Minibinder design against a Beijerinckiaceae molybdopterin-binding oxidoreductase

Target sequence, possibly a single domain of the protein: MRFSVALISLALLAASPSQADEANVSVALTGLDGQAGAVTLDELAALPRATVSAEQHGAAHAFEGALLTDILARVGAPSGKAIHGAEMTDVIIVEARDGYKIALDLAGTDATIRKDRVILADRMDGAPIGPETGPFRLVVEGDLRPARSVRMVKQIRLERLH

Starting binder, 63 residues: SEYRERVEALFRREVRRFAELLARNGELSPEVRELFREAVRSYDEGDYAGLEALLEKVARFAR

Predicted starting complex, target first:
Amino acid sequence: MRFSVALISLALLAASPSQADEANVSVALTGLDGQAGAVTLDELAALPRATVSAEQHGAAHAFEGALLTDILARVGAPSGKAIHGAEMTDVIIVEARDGYKIALDLAGTDATIRKDRVILADRMDGAPIGPETGPFRLVVEGDLRPARSVRMVKQIRLERLH
Amino acid sequence: SEYRERVEALFRREVRRFAELLARNGELSPEVRELFREAVRSYDEGDYAGLEALLEKVARFAR
């Protein structure tokens, strides 16, 4: 036998960097220093899950997603005890695909400061949120009206008021 | 104290109100930004009476 078995080197090619910038399947994130990030449906599913009840058209629904605090940690948002002094004037601007915007105070979304939760939801009543209002919705627990509930979330941005 | 908690809630409420104005209008005036800077200083110093007065002043710019 005169043929040596050539060992085929399986070089595991390093995959291309993760691409989480497709607008239809991710939410863009921007930190205070312009730190850019994103969260995809798959990444959202991998975060710690929370379920909150909120009213829609006069009926209560269960929304499931991740705490906004955990999402904004991806772009360096302060949380817990780090929210003091200047961080009291940090705000979150949430924009929908149609240009609708709302704002939240960062401190008001932190569980160490307020008990009412804010989540980025991808499920409603045990099912994925459909294309008419999703795939991402912002849900604010404790609001008596849905004025700060945002359908079709496109972007979430941190700003400082001073 | 109950007073401190009320003033802190007022602080968060005014921040949220001006965040909504920023989102809608694209900017805040330099006067409003300076008032919030002063509010942060009063908060850091534990001057809750001063903080409350600044928050009442900044609220007048929201009208």
């Amino acid at each position: 036998m005169r043929f040596s078995v050539a060992l085929i080197s399986l070089a595991l090619l390093a995959a291309s960097p993760s691409q989480a910038d497709e607008a239809n399947v991710s939410v863009a994130l921007t930190g205070l220093d312009g730190q850019a990030g994103a969260v995809t449906l798959d990444e959202l599913a991998a975060l710690p899950r929370a379920t909150v009840s909120a009213e829609q058209h006069g009926a209560a629904h269960a929304f499931e997603g991740a705490l906004l605090t955990d999402i904004l940690a991806r772009v360096g948002a302060p949380s817990g005890k780090a929210i003091h002094g200047a961080e009291m004037t940090d705000v979150i601007i949430v924009e929908a695909r149609d240009g609708y915007k709302i704002a939240l105070d960062l401190a008001g979304t932190d569980a160490t400061i307020r008990k009412d939760r804010v989540i980025l939801a991808d499920r409603m009543d045990g099912a994925p949120i459909g294309p008419e209002t999703g795939p991402f919705r912002l849900v604010v627990e404790g609001d008596l009206r849905p004025a700060r509930s945002v359908r079709m979330v496109k972007q979430i941005r941190l700003e400082r008021l001073h | 104290s109950e007073y401190r908690e009320r003033v802190e809630a007022l602080f968060r409420r005014e921040v949220r109100r001006f965040a909504e104005l920023l989102a809608r209008n694209g900017e805040l005036s330099p006067e409003v930004r300076e008032l919030f800077r002063e509010a942060v200083r009063s908060y850091d110093e534990g001057d809750y009476a001063g903080l409350e007065a600044l928050l009442e002043k900044v609220a007048r710019f929201a009208r």

The site on the target combined a helical patch around G85, A86, M88 and T89, strands carrying V91, I93, K101 to D105 and E159, and the chain's end at L161 and H162. The binder faced it with its first two helices and the loop between them. All structures and binding effects here were computed, and none was measured experimentally.

The first variant made the edit A19G in helix 1, where the alanine had rested against target V91. It was predicted to improve binding and became the best design so far. G19 only grazed target V91, I93, A103 and L161, and binder R12 left target M88. Glycine usually costs helix stability, but removing the methyl may have let the helix settle more comfortably over the strands.

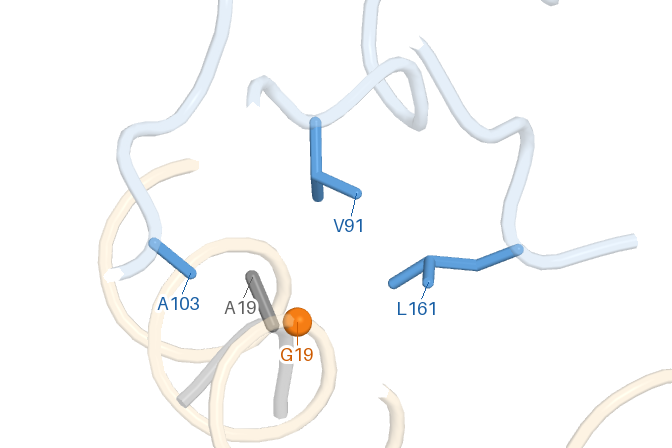
A19G beside target V91, A103 and L161, with the old side chain in gray, the new one in orange and target residues in blue. Dashes in these pictures mark polar contacts in a single prediction; the text follows the consensus of the predictions, so the two can differ.

L28Y replaced a loop leucine that had leaned on target L161. The variant was predicted to impair binding severely, and no reliable bound arrangement emerged. A rigid ring with a polar tip may not have fitted where two leucines had met.

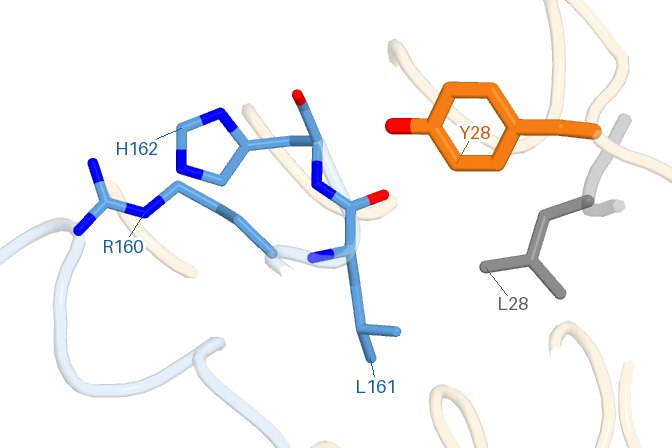
L28Y overlaid on the earlier design's pose, near target R160, L161 and H162.

In helix 2, R37Y changed an arginine that had lain against target H162. This too was predicted to impair binding greatly, leaving the binder's placement uncertain. Tyrosine may have been too bulky and inflexible beside the target's terminal residue.

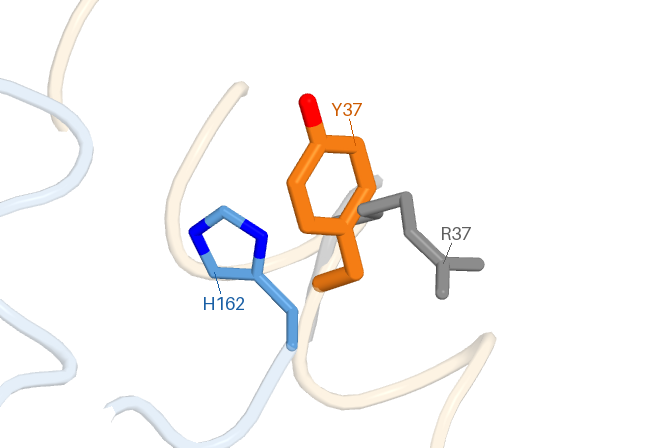
R37Y overlaid on the earlier design's pose, near target H162.

V40A was paired with V58L. V40 had touched target G85 and A86, while V58 in helix 3 had no steady target contact. Together they were predicted to improve binding, and both were carried forward. A40 only brushed the target and L58 stayed clear of it. Binder D44 gained a hydrogen bond to target H84 and took over from binder Y43 against G85. Either a closer approach of helix 2 or better internal packing could have been responsible.

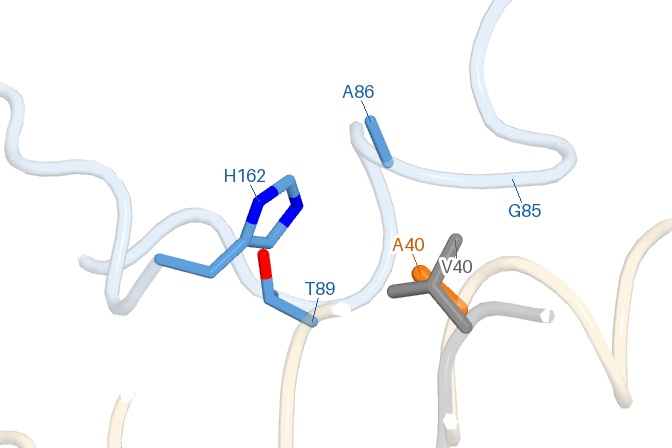
V40A with target G85, A86, T89 and H162.

The next variant combined F36Q and Y43M. F36 had covered target T89 and L161, and Y43 had met target H84 and M88. A large impairment of binding was predicted. The binder adopted a different pose, with M43 against target T51 and Q36 just reaching S53. Losing both aromatic rings probably removed too much nonpolar surface to hold the original site, though their separate shares were unknown.

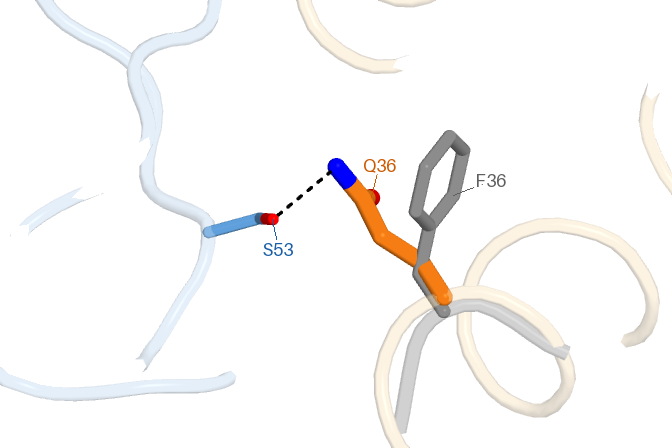
F36Q near target S53, with the earlier binder overlaid on the new pose.

E20Y and A40S altered a glutamate lying on target A103 and the alanine that skimmed target G85, A86, T89 and H162. Predicted binding was essentially unchanged, so neither was kept. Y20 made only glancing contact with target K101 and A103, while S40 sat against G85. The ring apparently found little to grip, and serine seemed small enough to fit.

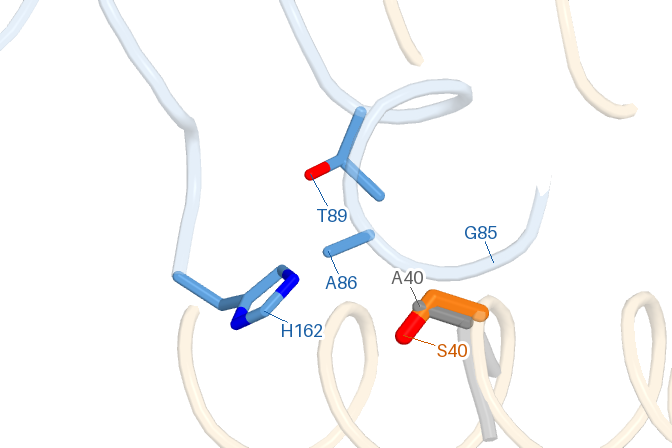
A40S with target G85, A86, T89 and H162.

E20D came with F36Y, changing the binder's contacts with target A103 and with target T89 and L161, respectively. The pair was predicted to impair binding sharply. Yet D20 hydrogen-bonded to the A103 backbone and Y36 kept the phenylalanine's partners, although binder R33 lost its bond to the target R160 backbone. The contacts did not explain so large a drop. Burying a hydroxyl, or placing the poor helix former aspartate next to G19, might have contributed.

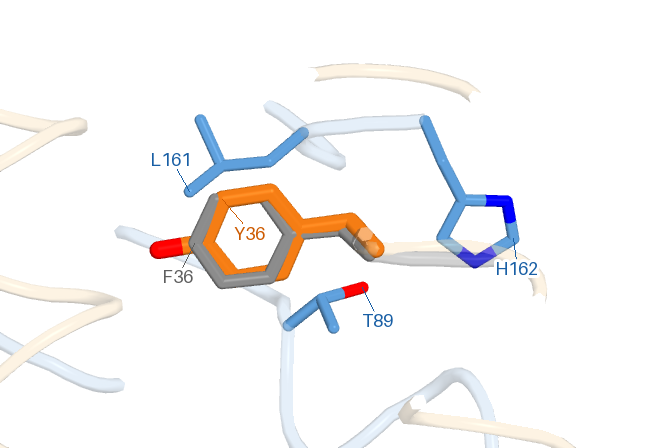
F36Y with target T89, L161 and H162.

F36L and R37H were tried together, at the positions facing target T89 and L161 and target H162. They left predicted binding about level and were not adopted. L36 held L161 but not T89, and H37 stayed against H162. Binder R33 again lost its bond to target R160, so that loss alone seemed unlikely to explain the preceding result. Leucine probably preserved enough nonpolar contact, and the smaller histidine ring appeared to fit where tyrosine had not.

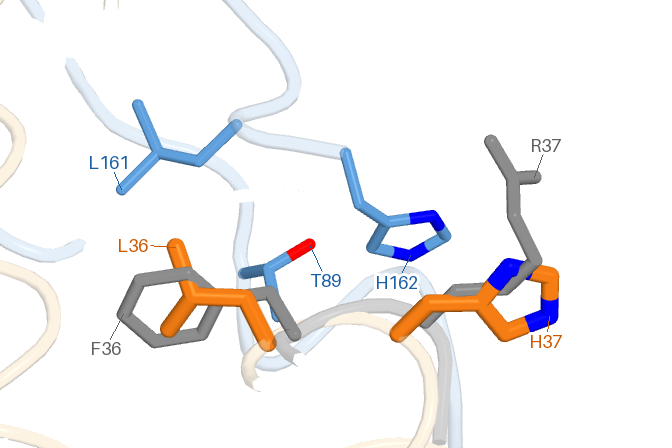
F36L and R37H with target T89, L161 and H162.

E20A and L22T shortened side chains that had touched target A103 and E159, respectively. No real change in binding was predicted, and the best design so far stood. A20 hardly reached A103, T22 formed a hydrogen bond to E159, and binder R33 lost its bonds to the backbone of target R160 and L161. Gains and losses may have cancelled.

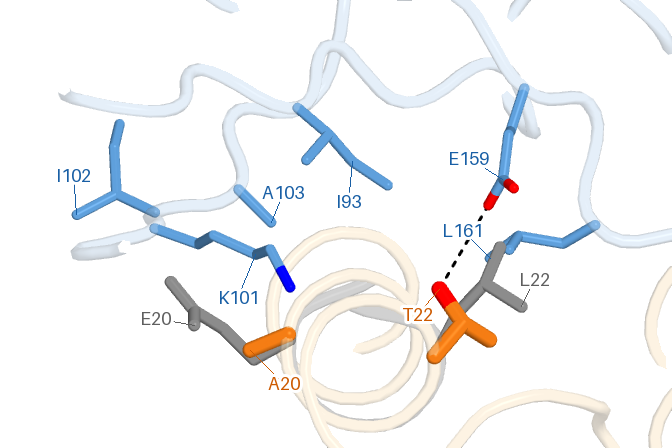
L22T and E20A with target I93, K101, I102, A103, E159 and L161.

V15I added a carbon to a valine set among target T89, D105 and L161. The edit was predicted to impair binding. I15 kept those partners and also reached target V91, but binder R12 came away from target A107. The space was probably already filled, so extra bulk may have nudged helix 1 outward.

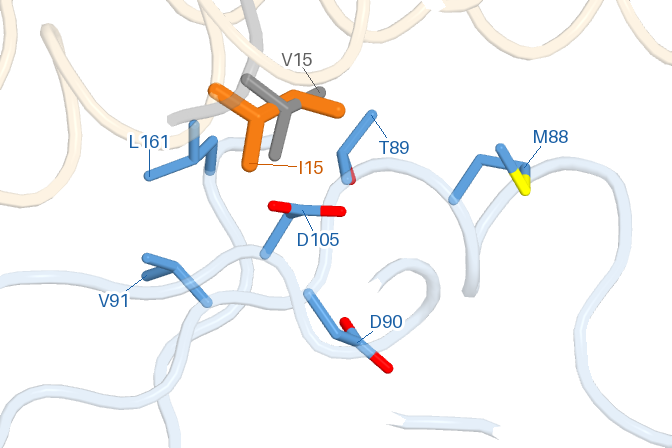
V15I with target M88, T89, D90, V91, D105 and L161.

K57R changed a helix 3 lysine with no steady target contact. It was predicted to leave binding much as it was and was set aside. The arginine also stayed off the target and kept the same charge, which probably explained the indifference.

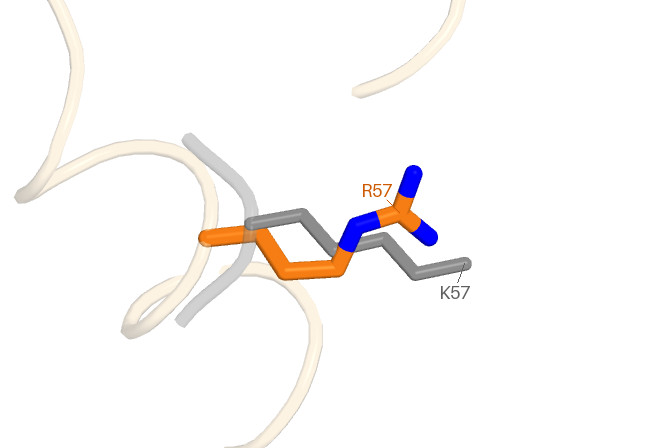
K57R, with no target residue close enough to draw.

R17E and A23I were combined in helix 1. R17 had made no steady target contact, and A23 had touched target I93. This variant was predicted to improve binding and became the best design so far. E17 remained away from the target, whereas I23 spread across target I93, K101, I102 and A103. In helix 2, A40 and Y43 settled on target G85, and D44 moved its hydrogen bond from target H84 to the G85 backbone. Fuller nonpolar coverage of the strands was a plausible cause, but the charge reversal could also have helped.

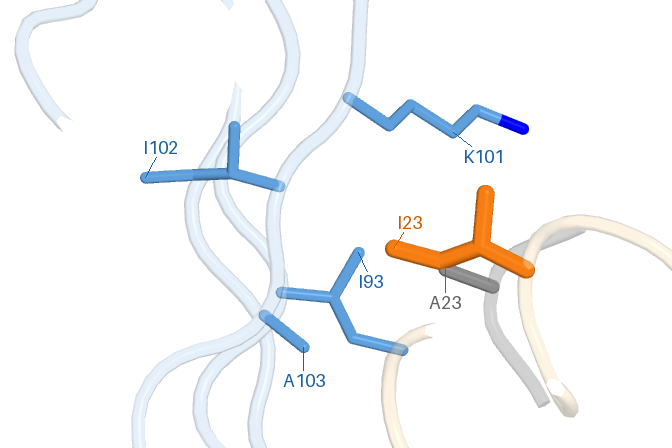
A23I with target I93, K101, I102 and A103.

F11N replaced the phenylalanine lying over target M88 and T89. The edit was predicted to impair binding drastically, with no dependable pose for the complex. A small polar amide presumably could not replace a broad ring against methionine and the threonine methyl group.

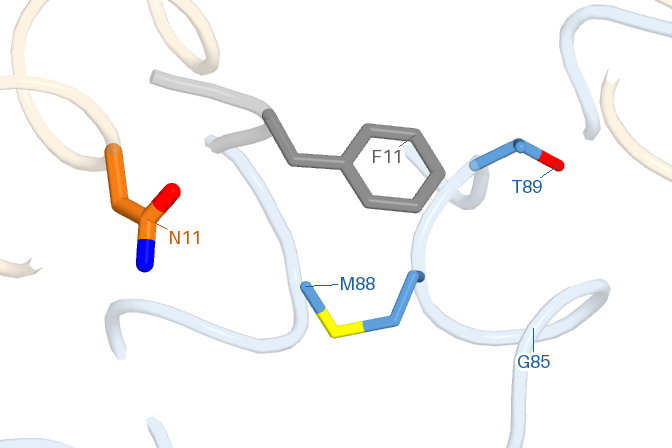
F11N overlaid on the earlier design's pose, near target G85, M88 and T89.

A40V restored the starting valine where alanine now touched target G85. Predicted binding scarcely moved, and alanine was retained. V40 reached target A86 as well, and binder R33 gained contact with target L161, but binder D44 lost its bond to G85. This suggested that the earlier gain from V40A with V58L owed something to L58, although the surrounding sequence had since changed.

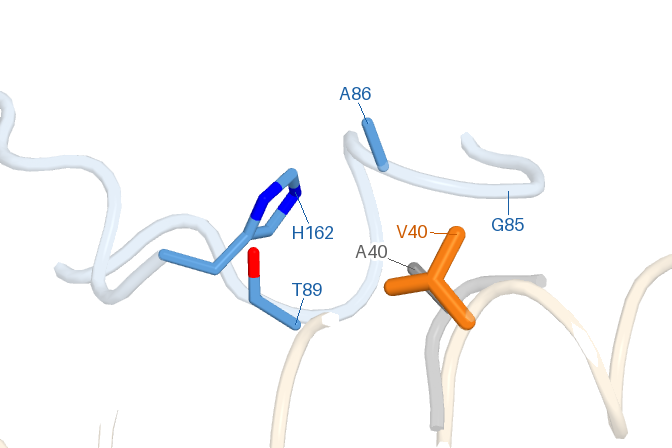
A40V with target G85, A86, T89 and H162.

L22Y and A40L enlarged the residues facing target E159 and G85, respectively. In combination they were predicted to impair binding. Y22 added target I93, and L40 shifted onto target A86, T89 and H162. Meanwhile binder V15, R33 and Y43 lost interactions with target L161, R160 and H84, in that order. One or both larger side chains may have propped the surfaces apart.

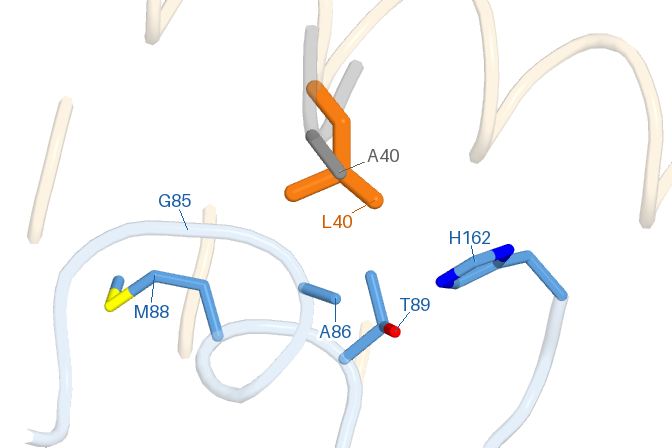
A40L with target G85, A86, M88, T89 and H162.

V15A was joined with E20D. V15 had nestled among target T89, D105 and L161, while E20 had lain along target I102 and A103 and hydrogen-bonded to the A103 backbone. The variant was predicted to impair binding heavily and gave no trustworthy pose. Alanine may have left a cavity, but E20D had now appeared in two badly faring pairs, so neither edit could be singled out.

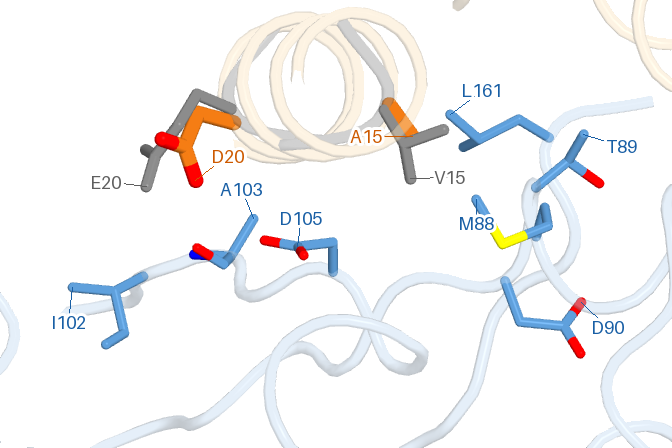
V15A and E20D overlaid on the earlier design's pose, near target T89, I102, A103, D105 and L161.

The best design overall carried R17E, A19G, A23I, V40A and V58L. It was predicted to improve binding greatly over the start, and its interface was modelled with confidence.

Final binder: SEYRERVEALFRREVREFGELLIRNGELSPEVRELFREAARSYDEGDYAGLEALLEKLARFAR

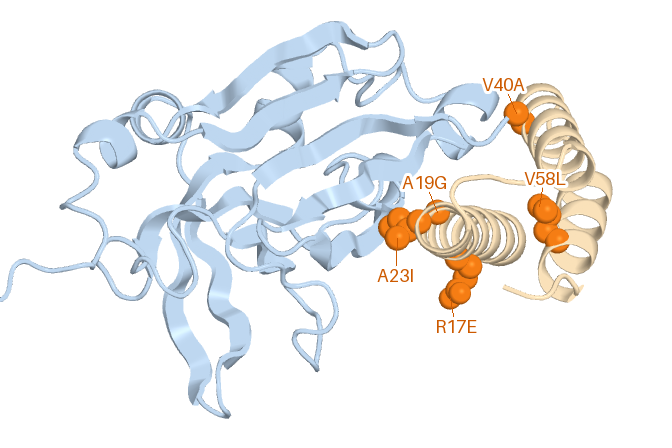
The final complex, with the target in pale blue, the binder in pale orange and side chains that differ from the start as orange spheres.

The predictions favored a closely fitted nonpolar core against target M88, T89 and L161: phenylalanine at binder position 11, valine at 15, leucine at 28, and phenylalanine or possibly leucine at 36. Over the target's strands they favored glycine at 19 and isoleucine at 23, the latter seen only with E17. Position 40 suited alanine, serine or valine, beside Y43 on target H84, G85 and M88. Around this core, binder R16 formed a salt bridge with target D105, R37 lay against H162, and E20, R33 and D44 bonded to the target's backbone, though the E20 and R33 bonds appeared dispensable.

The predictions disfavored asparagine at 11, tyrosine at 28 or 37, and extra bulk at 15. On the weaker evidence of paired edits, they also disfavored alanine at 15, aspartate at 20, polar groups at 36, and large residues at 22 and 40 together. Side chains sized to the available space were favored over those that simply touched more of the target.